The target is the bacterial small ribosomal subunit protein uS5.

Target sequence: MTIKDDFEHFVVDLARVAKVTEGGKTLRIRAAVVIGDRQGNVGFGIGKGYDTAEAVRKAINEAKKNLIKVPIVNGTVPFEIKAKFKSAAVLIKPARPGKGLIAGSVIRSILYLAGYTDVSAKIIGVTKNSLVNALAGIRALEKLAKTYENKLKLKEQLAVKKKNDSNTSN

Starting minibinder: SKSYFVFFLPGGMFRLPIDEDDLNDEKLKEKFEKMKEEMREAHKNGLFDMSEEELEEFLEKFKQ

All structures and binding effects described here were predicted by computation, not measured in the laboratory.

## Round 1: F5K, M13A, K29E

Against the starting design, our first baseline, the F5K/M13A/K29E variant lost heavily on predicted affinity and could not be placed reliably on the target. In the binder's first strand, Phe5 had rested against the target's His9, Val11, Val56 and Ile60, a largely nonpolar patch ill suited to lysine. Binder Met13 had touched target Tyr112, and binder Lys29 had formed a salt bridge with target Asp51, which glutamate should repel. Any of these changes could have contributed.

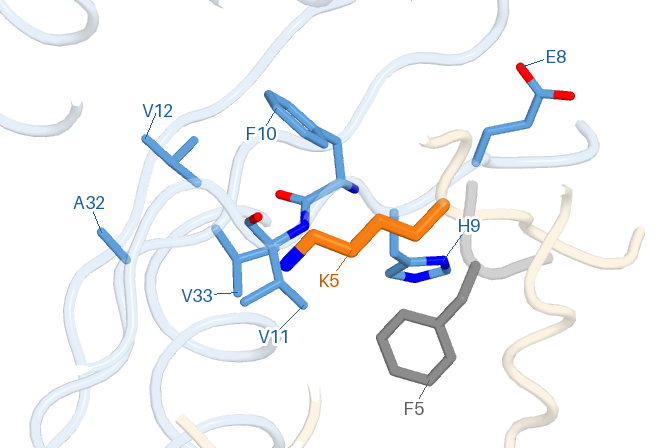
F5K laid onto the baseline pose near target His9, Phe10 and Val11, with the old side chain gray, the new one orange and target residues blue. Throughout, dashed lines are the polar contacts of just the one model drawn; the description keeps to bonds found in a majority of the models.

## Round 2: S1Q, K29Q

With S1Q and K29Q, predicted binding was greatly diminished, and no dependable complex emerged. Binder Ser1 had made no lasting contact, so suspicion fell on position 29 in the first helix, where neutral glutamine could not replace the charge pairing with target Asp51.

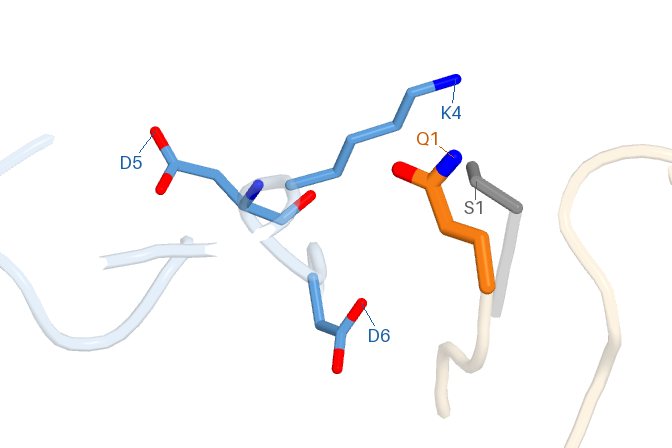
S1Q beside target Lys4, Asp5 and Asp6.

## Round 3: V6R, M13V

Computationally, the binder carrying V6R and M13V bound far less favorably than the baseline, with an uncertain pose. Binder Val6 had lain against target Glu8 and shared backbone hydrogen bonding with His9, as paired strands do. Arginine might have crowded that pairing, while valine at position 13, in the second strand, might have fallen short of target Tyr112.

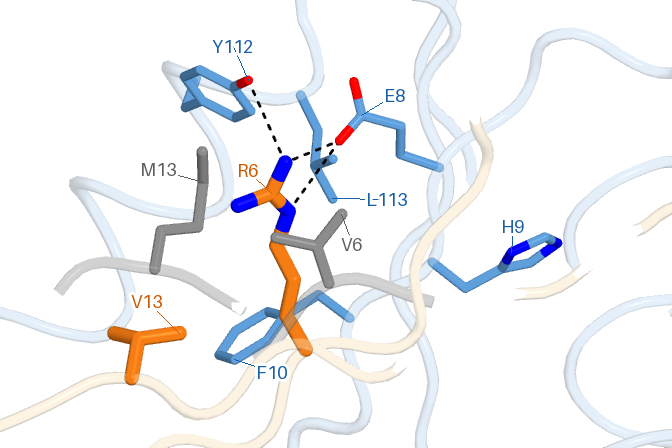
V6R and M13V with target Glu8, His9 and Tyr112.

## Round 4: S3M, D25Y, F32Y

When S3M, D25Y and F32Y were tried, modelled binding dropped sharply and the binder found no convincing position. Its Ser3 had only grazed the target, but its Asp25 had formed a salt bridge with target Arg57, and its Phe32 had leaned on target Thr52 and Val56. The tyrosines removed a complementary charge and brought a hydroxyl to a mostly nonpolar contact, either of which could have been costly.

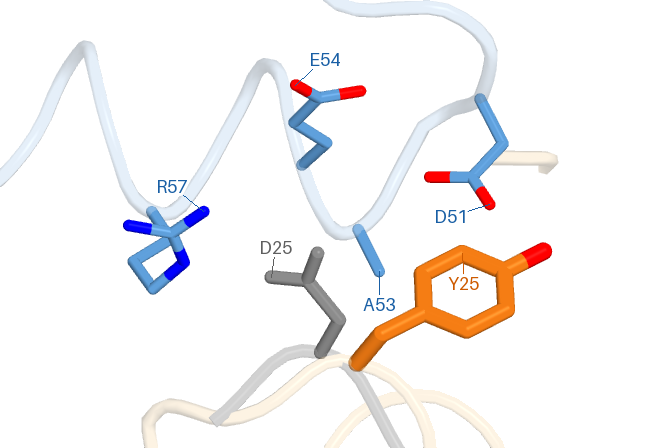
D25Y laid onto the baseline pose beside target Ala53, Glu54 and Arg57.

## Round 5: F5R, R15H

In the F5R/R15H variant, the binder's predicted hold was much weaker, and its placement was unresolved. A positive charge again replaced the ring facing target Val11, Val56 and Ile60. Binder Arg15 had also made a salt bridge to target Glu8 and a hydrogen bond to Tyr112, which a shorter, mostly neutral histidine would struggle to maintain.

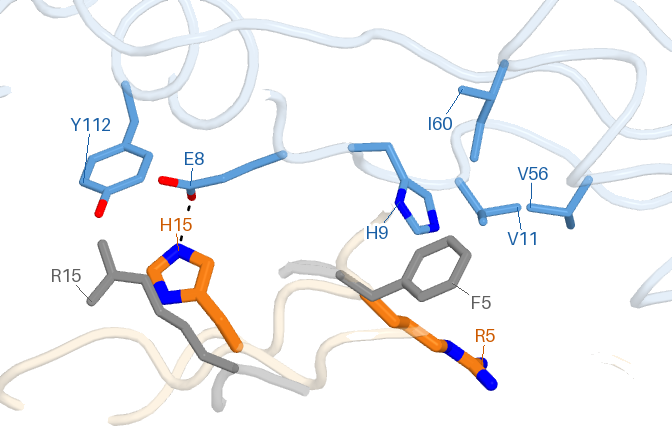
F5R and R15H among target Glu8, Val11, Val56, Ile60 and Tyr112.

## Round 6: D21S, N24T, L47K

Once D21S, N24T and L47K were made, the predicted interaction was strengthened, and this variant became the baseline. All three lay in binder loops. Positions 21 and 47 had no persistent target contact before or after, and Thr24 merely brushed target Arg57, as asparagine had. Elsewhere, binder Ser3 gained a hydrogen bond to the backbone of target Phe7, while binder Glu20 lost its close packing with target Lys64. The benefit may have been indirect and could not be assigned to one substitution.

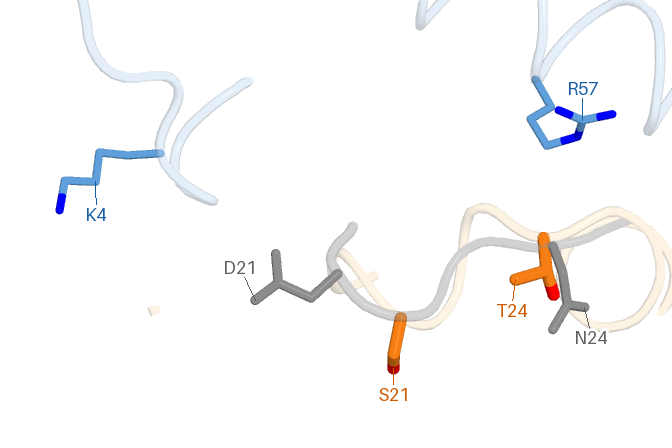
N24T and D21S with target Lys4 and Arg57.

## Round 7: F32L

Against the new baseline, F32L lost badly on computed affinity. Binder Phe32 had covered target Thr52 and Val56, whereas leucine met Ala53 instead. Binder Phe5 also lost touch with target Val11, and binder Arg15 lost its hydrogen bond to Tyr112. Hydrophobicity alone was evidently insufficient: the phenyl ring's shape probably helped seat the whole binder.

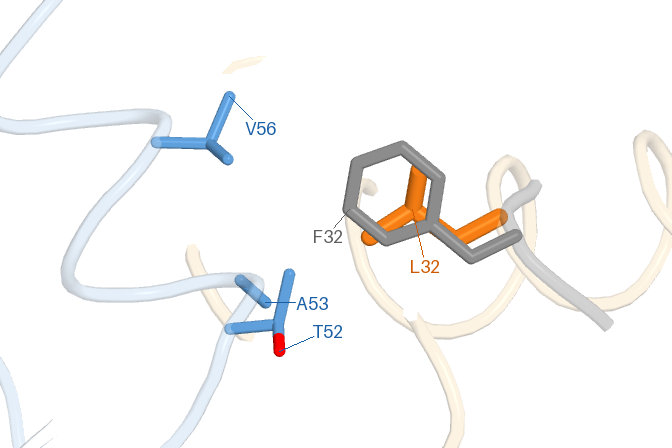
F32L facing target Thr52, Ala53 and Val56.

## Round 8: V6M, K63Y

For the V6M/K63Y mutant, modelled binding was severely diminished, with no trustworthy pose. Binder Lys63, in the second helix, had sat near the like charge of target Arg16. Tyrosine removed that charge but added a bulky ring, while methionine lengthened the side chain facing target Glu8. Crowding at either site was plausible.

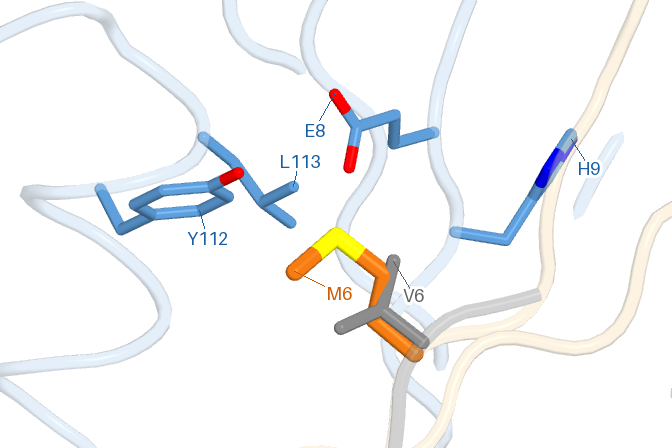
V6M near target Glu8, His9 and Tyr112.

## Round 9: F8S, L28R, F32M

The binder carrying F8S, L28R and F32M was computed to bind much less favorably than the baseline and did not settle into a clear complex. Its Phe8 had nestled against target Phe10, Ser109 and Tyr112, an aromatic-rich surface that serine could hardly cover. Its Leu28 had contacted target Ala53 and Arg57, where another arginine risked repulsion. The ring at binder position 32 was lost as well.

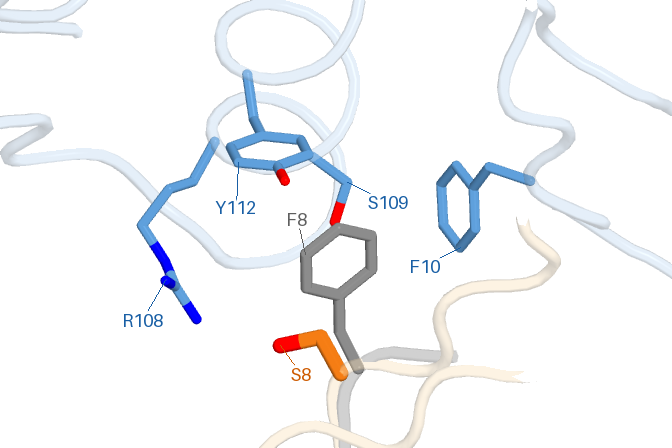
F8S laid onto the baseline pose by target Phe10, Ser109 and Tyr112.

## Round 10: F8A, I18L, K29E

With F8A, I18L and K29E, binding fell steeply in the model, leaving the binding mode undefined. Binder Ile18 had only skimmed target His9, so its conservative replacement seemed the least likely cause. Alanine removed the ring beside target Phe10 and Tyr112, and glutamate again reversed the charge facing target Asp51.

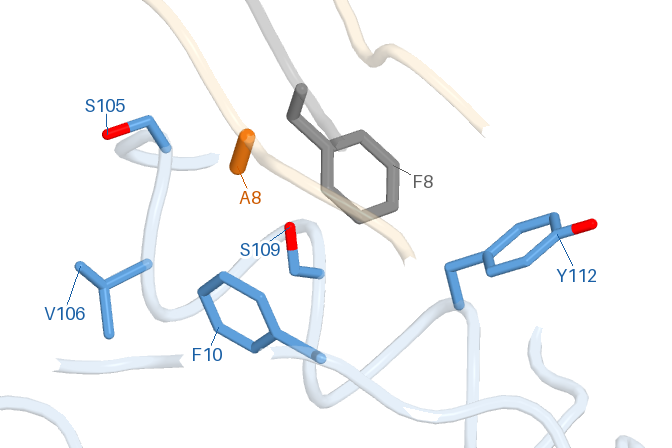
F8A with target Phe10, Ser109 and Tyr112.

## Round 11: K63A

In the K63A variant, the binder's predicted hold was stronger, and the substitution was carried forward. Binder Ala63 made no lasting contact itself, but the positive charge near target Arg16 was gone. Neighboring binder Gln64 gained a hydrogen bond to Arg16 and backbone hydrogen bonding with target Thr52. Relieving repulsion probably let the binder's tail settle. Tyrosine had removed the same charge in round 8, but its bulk or the accompanying V6M could have masked any benefit.

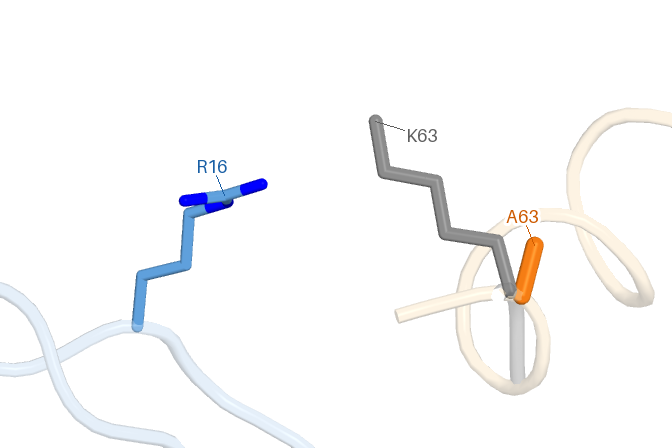
K63A beside target Arg16.

## Round 12: D25E

Once D25E was made, the modelled interaction was undermined. Binder Asp25 had touched target Glu54 and Arg57, forming a salt bridge with the latter. Glutamate lost Arg57 but stayed against the like-charged Glu54. The extra methylene apparently put the carboxylate out of position, keeping the repulsion without the attraction.

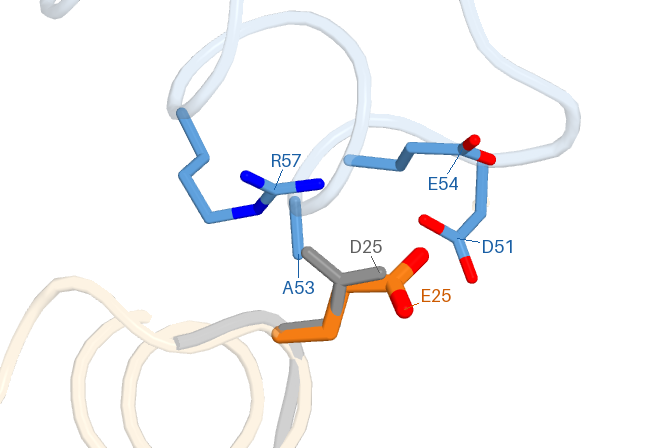
D25E near target Glu54 and Arg57.

## Round 13: D19K, K36R

Against the baseline, the D19K/K36R variant won on predicted affinity and took its place. Neither the binder's loop position 19 nor its helical position 36 engaged the target consistently, before or after. The pair made the binder more positive, but the contacts did not explain the gain.

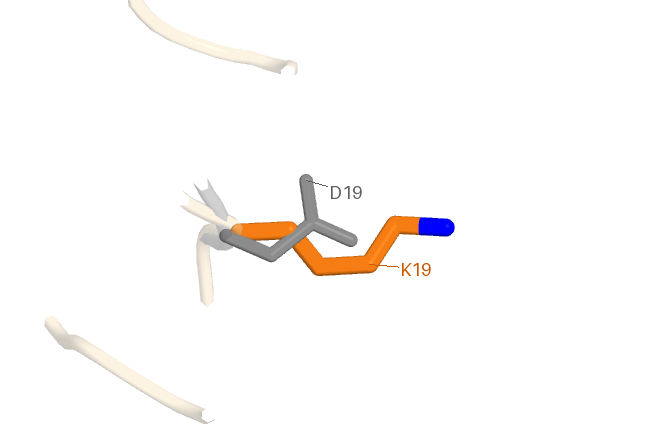
D19K, with no target residue close enough to be drawn.

## Round 14: F5L, F8Y, F32Y

For the F5L/F8Y/F32Y mutant, predicted binding was drastically diminished, and no reliable arrangement was found. Leucine offered less surface to target Val11, Val56 and Ile60, while the tyrosines added hydroxyls at the contacts with target Phe10 and Thr52. These conservative changes were not tolerated together, suggesting a close fit around at least one of the binder's rings.

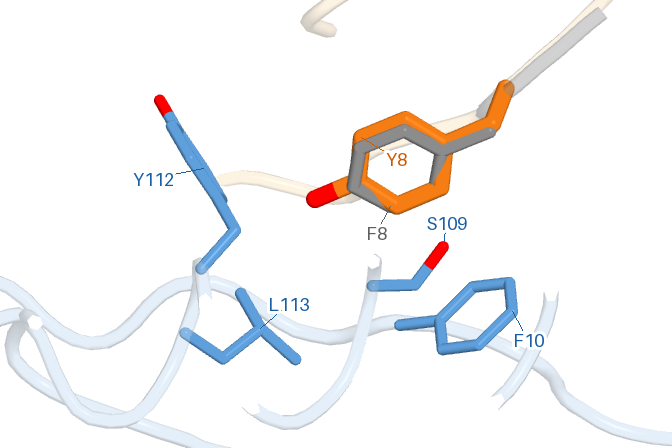
F8Y laid onto the baseline pose beside target Phe10, Ser109 and Tyr112.

## Round 15: F62I

Computationally, the F62I binder compared very unfavorably with the baseline, and its position on the target became uncertain. Phe62, in the binder's second helix, had lain against target Val11 and Leu14. Isoleucine is shorter, β-branched and less suited to a helix, and probably could not cover that nonpolar strand surface as the ring had.

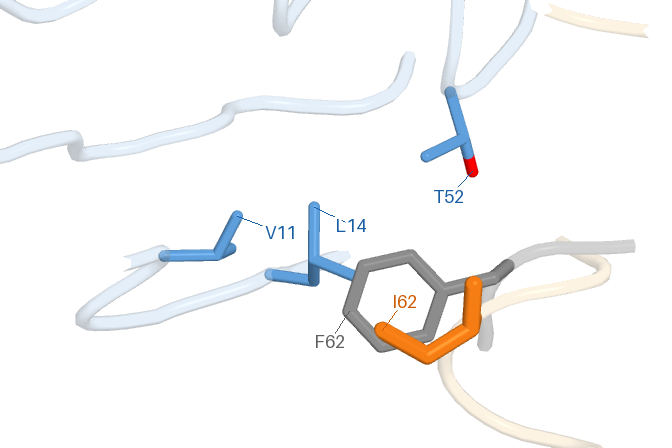
F62I with target Val11, Leu14 and Thr52.

## Round 16: V6A, M13I, I18L

When V6A, M13I and I18L were tried, modelled binding held about steady, and the baseline was retained. Binder Ala6 kept both the contact with target Glu8 and the backbone pairing with His9. Binder Ile13 only just reached target Tyr112, Leu18 sat more snugly against target His9, and binder Asp25 lost its packing with target Arg57. Small gains and losses may have cancelled, but neither Val6 nor Met13 appeared indispensable.

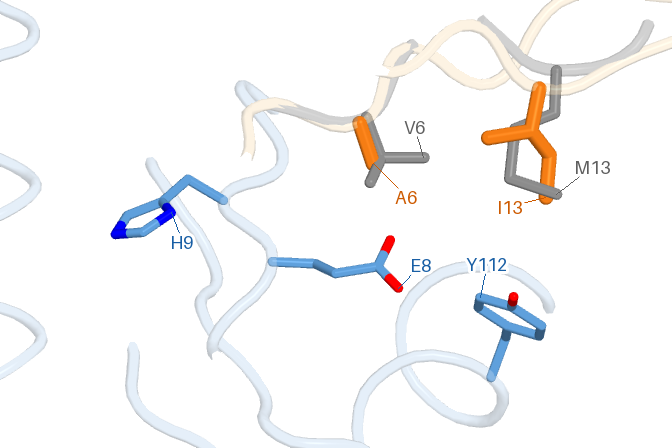
V6A and M13I near target Glu8, His9 and Tyr112.

## Round 17: V6L, L28G, Q64H

In the V6L/L28G/Q64H variant, the binder's computed hold was far weaker, with no credible pose. Leucine enlarged position 6, and glycine removed the side chain facing target Ala53 and Arg57 while probably loosening the helix. Histidine replaced binder Gln64, which had rested against target Arg16 and Ile29 and paired its backbone with Thr52. The individual effects could not be separated.

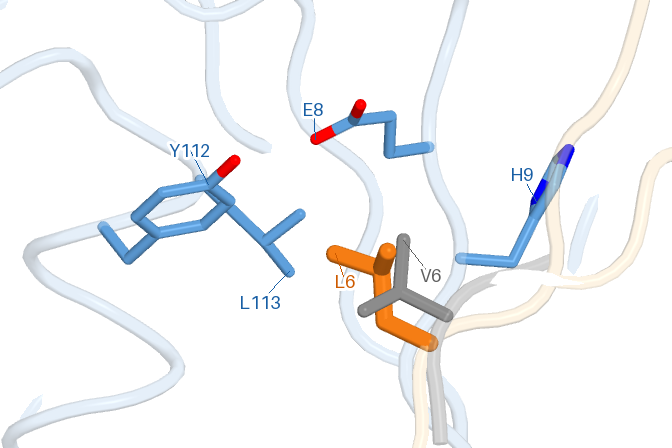
V6L beside target Glu8, His9 and Tyr112.

## The resulting design

The best design came from round 13 and carried D19K, D21S, N24T, K36R, L47K and K63A. It was predicted to bind far better than the starting design, with a confidently modelled interface.

Final sequence: SKSYFVFFLPGGMFRLPIKESDLTDEKLKEKFEKMREEMREAHKNGKFDMSEEELEEFLEKFAQ

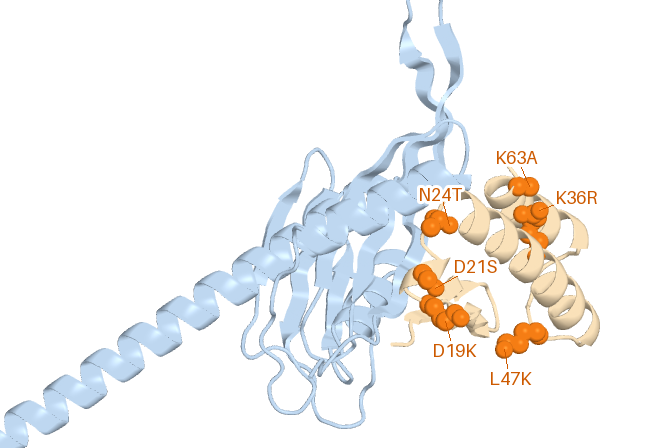
The whole final complex, with the target pale blue, the binder pale orange and side chains that differ from the start as orange spheres.

## What this target wants

The predictions favor a binder strand that pairs through positions 4 and 6 with the target's Phe7 to His9, supported by phenylalanines on the surrounding nonpolar surfaces. Binder Phe32 covered target Thr52 and Val56, and Phe62 covered Val11 and Leu14; an aliphatic replacement at either was enough to cause a large predicted loss. Binder Phe5, facing Val11, Val56 and Ile60, and Phe8, facing Phe10 and Tyr112, also look worth keeping, as does Leu28 against Ala53 and Arg57, although these were changed only in combinations. Position 6 seems to prefer a small residue such as valine or alanine.

Around that core, the predictions favor well-placed charges on the binder: aspartate rather than glutamate at 25 for target Arg57 and, on less direct evidence, Lys29 for Asp51 and Arg15 for Glu8. A small neutral residue at 63 avoids repelling target Arg16 and appears to let binder Gln64 engage. The changes to avoid are those that shrink the rings, put charge into their contacts or break the salt bridges. The predicted gains came from the periphery, with the core side chains left intact.